This site on a DUF5335 family protein from an unclassified Colwellia poses a problem of mixed chemistry. Greasy side chains sit among amides and acids on a helical surface, beside a proline-rich loop. A binder has to cover the greasy parts without burying polar groups that lack a partner.

The target: MTKYEIEPFNWQYLLNQLSIELENKTIHVEIIGESIGDLFKARDMTLIELIYDNKKDTVKIVCDHLVHLIKSPLTISFQQDQGVMNAIEILDDNVKKNVVKFKDPFLVPRP

The starting nanobody: QVQLVESGGGLVQPGRSLRLSCAASGYTLSEYSVAWYRQAPGKQRELVASIYRNGRTNYADSVKGRFTISRDNGKNTVYLQMNSLKPEDTAVYYCNVFPAFYWGQGTQVTVSS

Backbone model:
Amino acid sequence: MTKYEIEPFNWQYLLNQLSIELENKTIHVEIIGESIGDLFKARDMTLIELIYDNKKDTVKIVCDHLVHLIKSPLTISFQQDQGVMNAIEILDDNVKKNVVKFKDPFLVPRP
Amino acid sequence: QVQLVESGGGLVQPGRSLRLSCAASGYTLSEYSVAWYRQAPGKQRELVASIYRNGRTNYADSVKGRFTISRDNGKNTVYLQMNSLKPEDTAVYYCNVFPAFYWGQGTQVTVSS
Repeated sequence: MTKYEIEPFNWQYLLNQLSIELENKTIHVEIIGESIGDLFKARDMTLIELIYDNKKDTVKIVCDHLVHLIKSPLTISFQQDQGVMNAIEILDDNVKKNVVKFKDPFLVPRP
Repeated sequence: QVQLVESGGGLVQPGRSLRLSCAASGYTLSEYSVAWYRQAPGKQRELVASIYRNGRTNYADSVKGRFTISRDNGKNTVYLQMNSLKPEDTAVYYCNVFPAFYWGQGTQVTVSS
């Protein structure tokens, strides 16, 4: 498993495109503390909207039973395993990992 | 090796048209969402148009109605048809595939009388 960190100027384009690809698909959301482990899990959610709003410097995750806002994210990364992307990770300003996992992974072009 | 090559830029008069090409070797573009970006001197790189794996398209407001993104899977190529070009469209144009964000050399488009 390899993490690929996304340059901040690409955050809006990555998340907004991912939102369209995953619209109405099943995802899992986890929030993981630096020292404490799992703080929150929501499984089998239906994704409605995933956005980086560059004017507000905020990630918004809207699901059928969850609305989650992440202000001032520090990094945004995706997780890759054998050429497929199956999760994104958003590190917030309290150093919590906000992980969005999805069932149908995306092929990642190899260099 | 995987390569994305932009082509089709040039110098044209306002109101004219150009068609840009984004061609790939080493992988099949129809498996990916593809986007065109542009960067004018002294400005940030901005999204121009996207074509998603499901065929849906998205355009920046400044180009809606003038530009069309399309793909030809038989040629493994994504196109950007640019009509009614304006001096404000002058930039280096880049294509990229989601989610890898490779940036090549791009293709220069200059709209000038």

Structures and binding outcomes here are all predicted, and none is measured. Numbering runs sequentially along each chain rather than following an antibody scheme. Mutated residues are the binder's, and the residues they touch are the target's. Each design is built on and compared with the incumbent, the best design so far.

## Design 1: CDR3

Problem: F98 lies against target L14, Q17, L18, M85 and F106, P99 against M85 and V108, and Y102 against P111. Do F98->I, P99->I and Y102->F weaken the interaction?

Solution: Yes, the predicted interaction is far weaker, with no reliable placement on the target. All three replacements are hydrophobic, so greasiness alone seems insufficient.

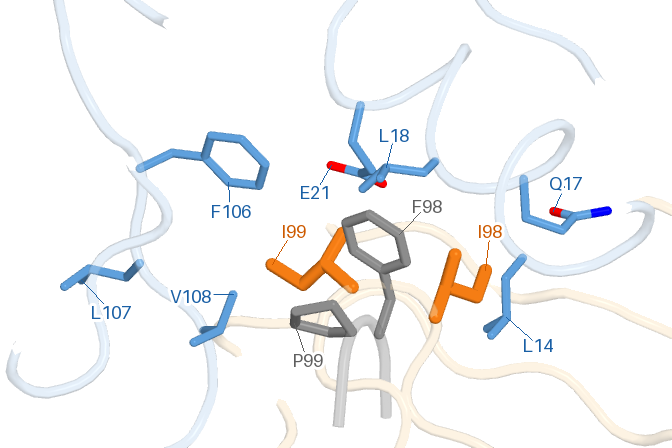
P99->I and F98->I near target L14, L18 and V108, with old side chains gray, new ones orange and target residues blue. In every panel, a dashed line is a polar contact in that particular model; the description keeps to bonds found in a majority of the models.

## Design 2: CDR1 and CDR3

Problem: Y32 covers target L107, V108 and P109, S33 hydrogen-bonds to E21, and F101 touches N10 and L14. After Y32->T, S33->D and F101->Y, is binding more or less avid?

Solution: Far less avid, the model suggests, and docking is uncertain. Aspartate beside target E21 could cause repulsion, though it is not tested alone.

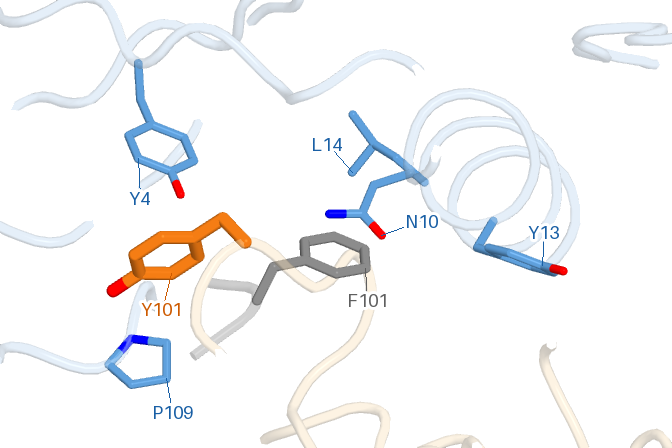
F101->Y, laid onto the earlier pose, near target N10, Y13 and L14.

## Design 3: CDR1

Problem: E31 touches target L107, Y32 covers L107 through P109, and A35 has no regular partner. With E31->P, Y32->R and A35->P, is binding tightened or loosened?

Solution: Loosened, by the look of the prediction, which offers no dependable complex. The prolines remove backbone hydrogen-bond donors and may distort the binder.

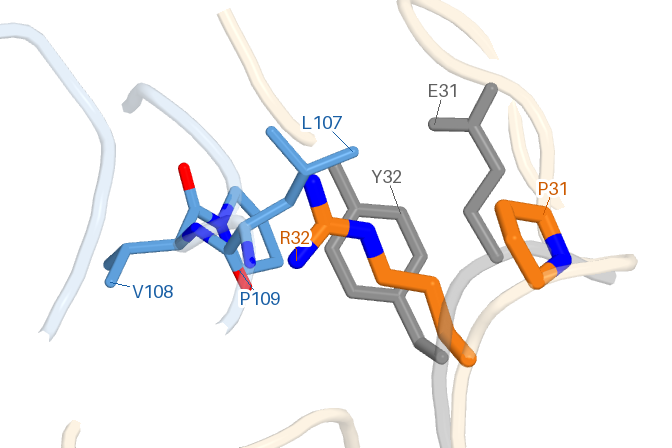
Y32->R and E31->P, laid onto the earlier pose, beside target L107, V108 and P109.

## Design 4: CDR2 and CDR3

Problem: S50 grazes target Q17, Y52 rests on Q17 and I20, and P99 on M85 and V108. Are S50->P, Y52->F and P99->N likely to strengthen binding?

Solution: No, they probably weaken it greatly, leaving the orientation unresolved. Adding one proline and removing another may disturb the backbone in both places.

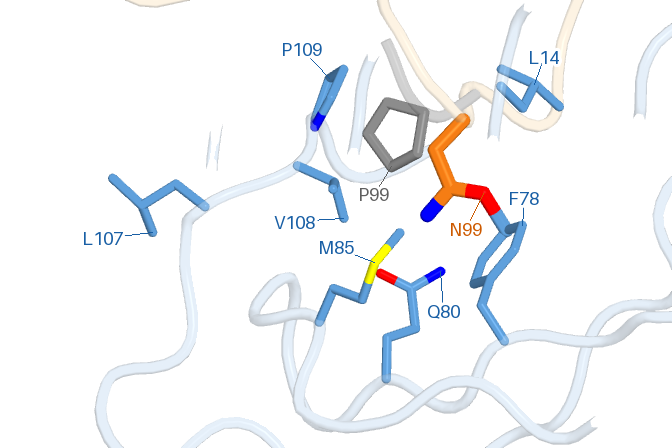
P99->N near target F78, M85 and V108.

## Design 5: position 99

Problem: P99 nestles against target M85 and V108. Does P99->E alone weaken the interaction?

Solution: Yes, the model predicts a large loss and cannot settle the binder in place. Glutamate brings charge to a hydrophobic patch and removes proline's backbone constraint; either could be responsible.

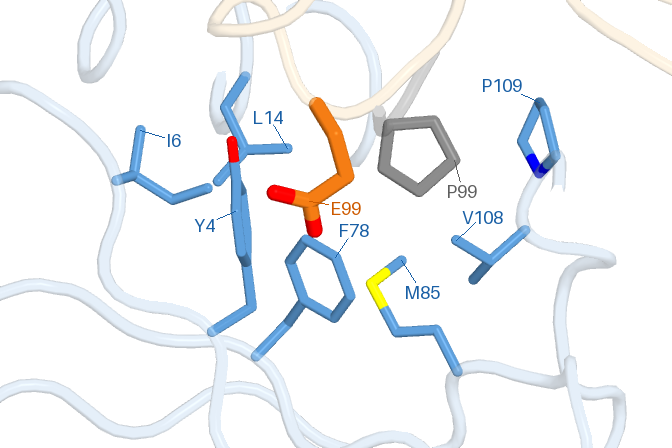
P99->E, laid onto the earlier pose, near target F78, M85 and V108.

## Design 6: around position 53

Problem: Y52 touches target Q17 and I20, R53 contacts F106 and forms a salt bridge with E21, and P99 meets M85 and V108. After Y52->F, R53->S and P99->I, is binding more or less avid?

Solution: Less avid in the prediction, with no trustworthy arrangement. Serine cannot form the salt bridge, but losing the proline may matter too.

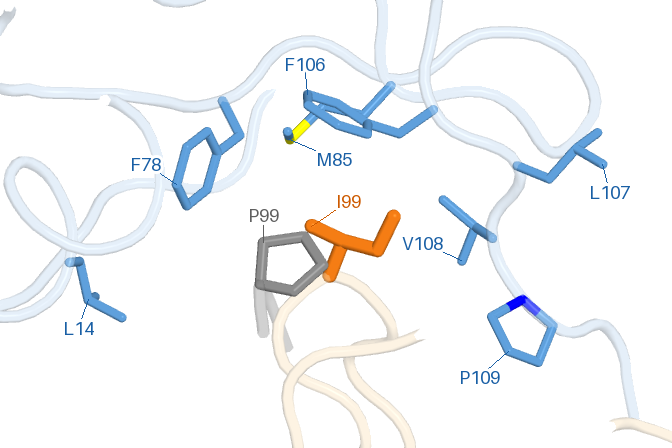
P99->I near target M85, F106 and V108.

## Design 7: three CDR3 rings

Problem: F98 and P99 cover the target patch around L18 and M85, while F101 touches N10 and L14. With F98->H, P99->R and F101->Y, is binding tightened or loosened?

Solution: Greatly loosened, as modelled, and the placement is doubtful. Each mutation adds polarity, which plausibly suits this greasy surface poorly.

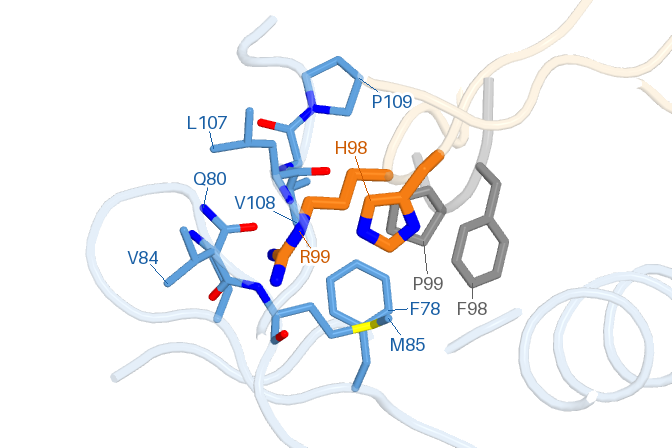
F98->H and P99->R, laid onto the earlier pose, near target F78, M85 and V108.

## Design 8: position 50

Problem: S50 only brushes target Q17. Is S50->K likely to strengthen binding?

Solution: No, it probably weakens it, and no convincing complex emerges. Although the target's acidic E21 is nearby, a long, charged side chain may not fit where serine sits.

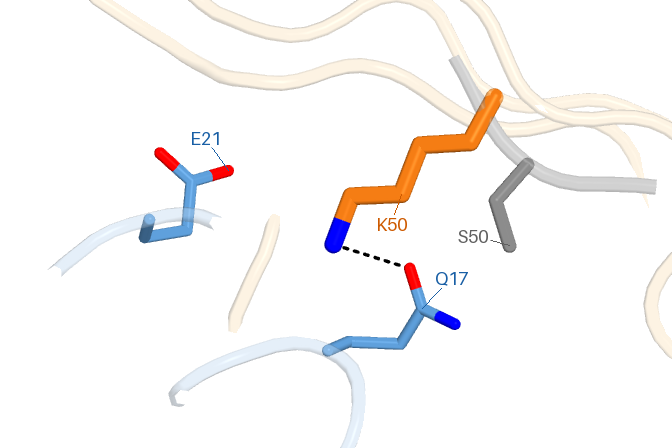
S50->K near target Q17 and E21.

## Design 9: three aromatics

Problem: Y52 touches target Q17 and I20, F98 spans the patch from L14 to F106, and Y102 meets P111. Do Y52->A, F98->G and Y102->H weaken the interaction?

Solution: No, the predicted interaction is essentially unaffected, and the incumbent stays. Binder A52 loses steady contact, G98 skims target Q17 and P109, and H102 still meets P111. The binder shifts and its R45 reaches target Y13, which may compensate, though the contacts hardly explain such tolerance.

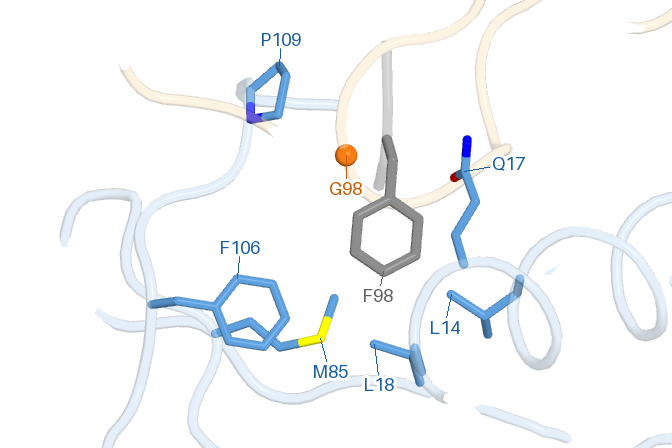
F98->G near target L14, Q17, L18 and P109.

## Design 10: positions 98, 99 and 101

Problem: F98 and P99 share target M85, and F98 and F101 share L14. After F98->S, P99->S and F101->Y, is binding more or less avid?

Solution: Much less avid, the model says, with docking unresolved. Since design 9 copes without F98, the missing proline is a likelier suspect, though F101->Y may contribute.

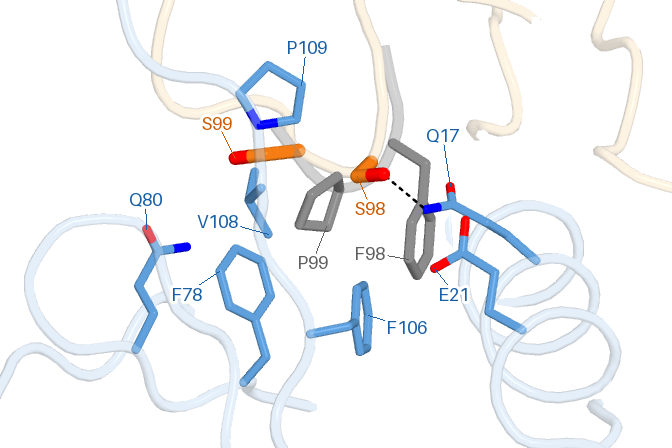
F98->S and P99->S near target Q17, F106 and V108.

## Design 11: position 32

Problem: Y32 lies along target L107, V108 and P109. With Y32->M, is binding tightened or loosened?

Solution: Seemingly neither, in the prediction, so the incumbent stands. M32 keeps only P109. Binder R45 gains target Y13, binder Y52 trades Q17 for E21, and binder V2 loses R110. These small adjustments may offset the missing ring.

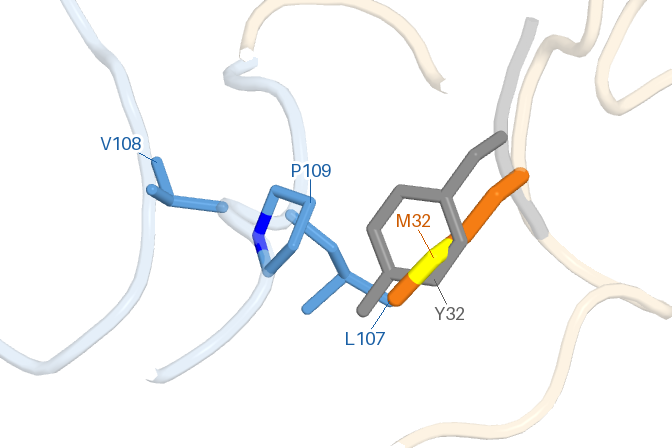
Y32->M beside target L107, V108 and P109.

## Design 12: positions 50, 99 and 102

Problem: S50 grazes target Q17, P99 contacts M85 and V108, and Y102 touches P111. Are S50->T, P99->E and Y102->H likely to strengthen binding?

Solution: No, they probably weaken it sharply, with no secure placement. P99->E does that alone, so we learn little about its companions.

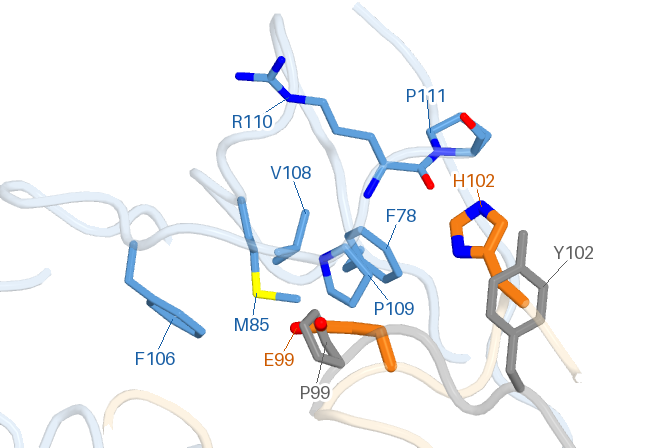
P99->E and Y102->H near target M85, V108 and P111.

## Design 13: moving a proline

Problem: Y52 rests on target Q17 and I20, P99 on M85 and V108, and F101 on N10 and L14. Do Y52->F, P99->L and F101->P weaken the interaction?

Solution: Yes, predicted binding weakens and the orientation is uncertain. Relocating the proline may reshape CDR3.

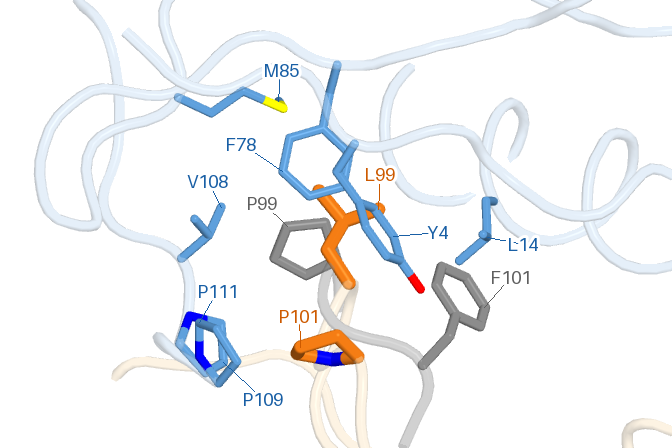
P99->L and F101->P near target L14, M85 and V108.

## Design 14: position 100

Problem: A100 touches only target P109. After A100->L, is binding more or less avid?

Solution: More avid, the model suggests, and this becomes the incumbent. L100 reaches target F78 and V108 as well as P109, probably burying hydrophobic surface that alanine leaves open. The backbone of binder F101 also gains a hydrogen bond to target N10, while binder R56 loses its salt bridge with E23.

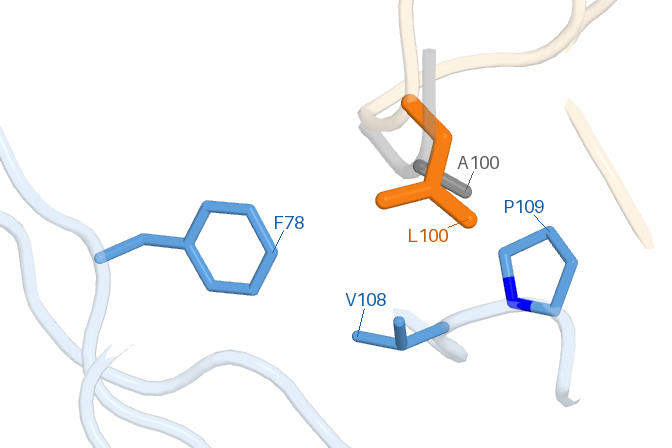
A100->L near target F78, V108 and P109.

## Design 15: rings to branched chains

Problem: Y32 covers target L107 through P109, Y52 now touches I20 and E21, and F101 meets N10, Y13 and L14. With Y32->I, Y52->L and F101->I, is binding tightened or loosened?

Solution: Tightened, according to the prediction, and all three pass into the new incumbent. I32 keeps L107 and P109, L52 keeps I20, and I101 keeps L14 and N10, hydrogen bond included. Binder R53 gains a hydrogen bond to the backbone of target P105. Smaller side chains may seat better, but none can be credited alone.

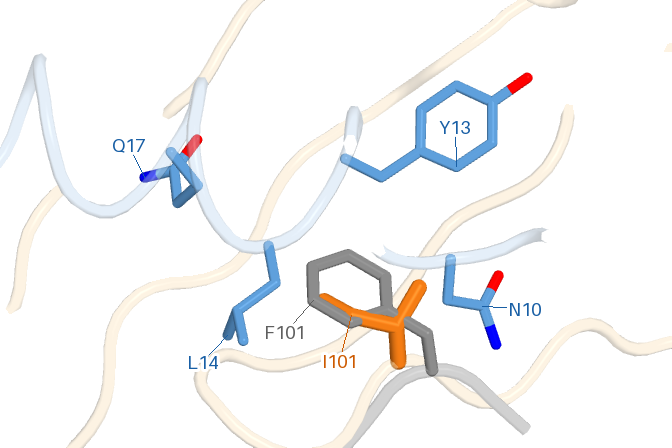
F101->I near target N10, Y13 and L14.

## Design 16: positions 33, 99 and 100

Problem: S33 hydrogen-bonds to target E21, P99 contacts F78, M85 and V108, and L100 touches Y4, V108 and P109. Are S33->T, P99->V and L100->R likely to strengthen binding?

Solution: No, they probably weaken it greatly, and docking becomes unreliable. Losing the proline and putting charge on a greasy patch are both plausible causes.

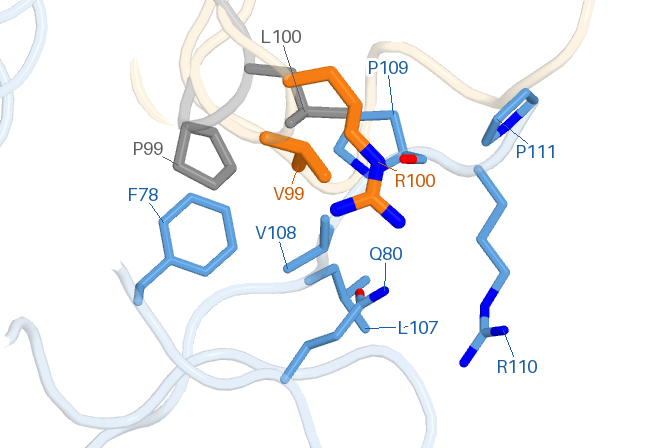
P99->V and L100->R, laid onto the earlier pose, near target F78, V108 and P109.

## Design 17: positions 26, 98 and 99

Problem: G26 skims target R110, F98 contacts L14, Q17, L18, E21, M85 and F106, and P99 meets F78, M85 and V108. Do G26->Y, F98->Y and P99->L weaken the interaction?

Solution: Yes, the predicted interaction weakens. Binder Y26 finds no steady partner, Y98 moves onto target Q17, I20 and E21, and L99 takes over L14, L18 and F106. Binder L100 loses target Y4 and V108. CDR3 appears to slide, and its new contacts apparently fail to repay the losses.

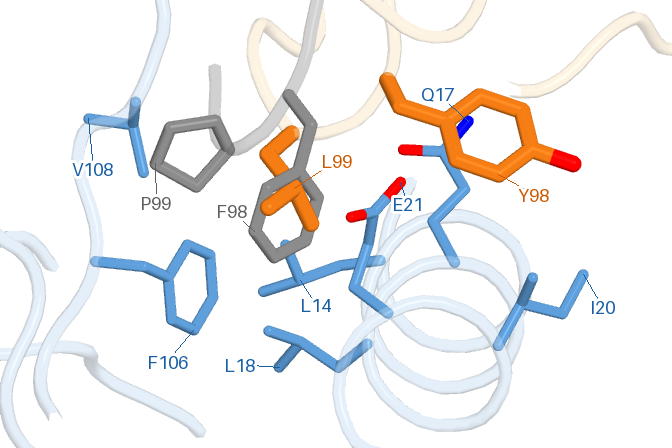
P99->L and F98->Y near target L14, Q17, L18 and E21.

## Design 18: positions 32, 50 and 58

Problem: I32 touches target L107 and P109, while S50 and N58 only brush Q17 and I20, respectively. After I32->Y, S50->T and N58->L, is binding more or less avid?

Solution: More avid, as computed, making this the incumbent. Restored Y32 regains target V108, T50 hydrogen-bonds to Q17, and L58 settles on I20, although binder F98 loses M85. Each new side chain suits its partner chemically, so the gain may be shared.

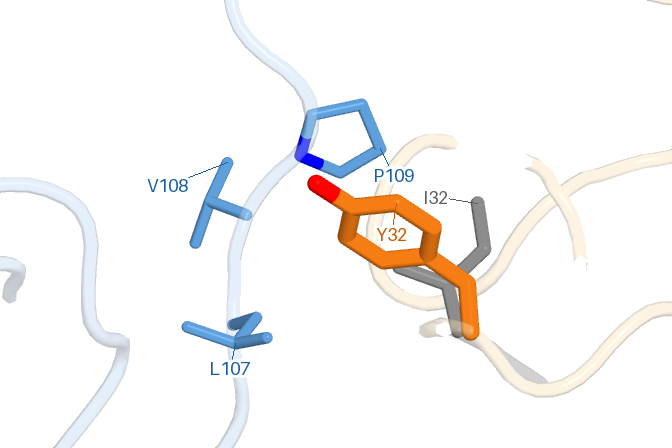
I32->Y beside target L107, V108 and P109.

## Design 19: positions 32, 33 and 56

Problem: Y32 covers target L107 through P109, S33 hydrogen-bonds to E21, and R56 again forms a salt bridge with E23. With Y32->W, S33->V and R56->I, is binding tightened or loosened?

Solution: Greatly loosened, the prediction says, with no credible arrangement. Valine and isoleucine cannot pair with those acids, and tryptophan may crowd the target's loop.

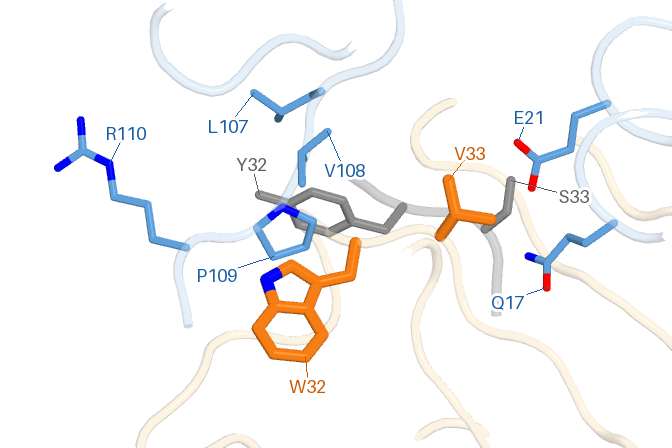
Y32->W and S33->V near target E21, L107 and P109.

## What the target wants

Design 18 is the best overall, with a confidently modelled interface and far better predicted binding than the start. It carries S50->T, Y52->L, N58->L, A100->L and F101->I.

Its sequence: QVQLVESGGGLVQPGRSLRLSCAASGYTLSEYSVAWYRQAPGKQRELVATILRNGRTLYADSVKGRFTISRDNGKNTVYLQMNSLKPEDTAVYYCNVFPLIYWGQGTQVTVSS

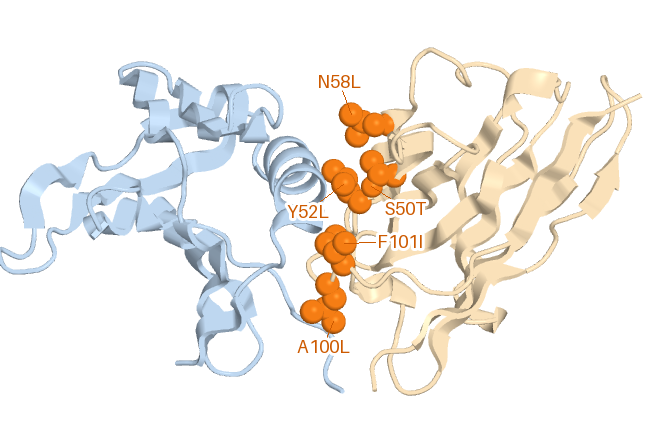
The final complex, with the target pale blue, the binder pale orange and side chains that differ from the start as orange spheres.

The predictions favor a hydrophobic CDR3: P99 against target M85 and V108, L100 against V108 and P109, and I101 against L14. Every design that replaces P99 fares worse, though only glutamate is tried alone. Binder F98 covers much of the target's helix, yet is dispensable in one shifted complex.

Around this core, they favor aliphatic residues at binder positions 52 and 58 for target I20, and tyrosine at 32 along the target's loop, with methionine or isoleucine tolerated. Binder Y37, R45 and W103 surround target Y13 from the framework.

The favored polar pairings are binder S33 with target E21, T50 with Q17, and R56 with E23, though their separate contributions are untested. The predictions argue against glutamate at binder position 99 and lysine at 50 and, more tentatively, against new prolines, charge at 100 or losing the hydroxyl at 33.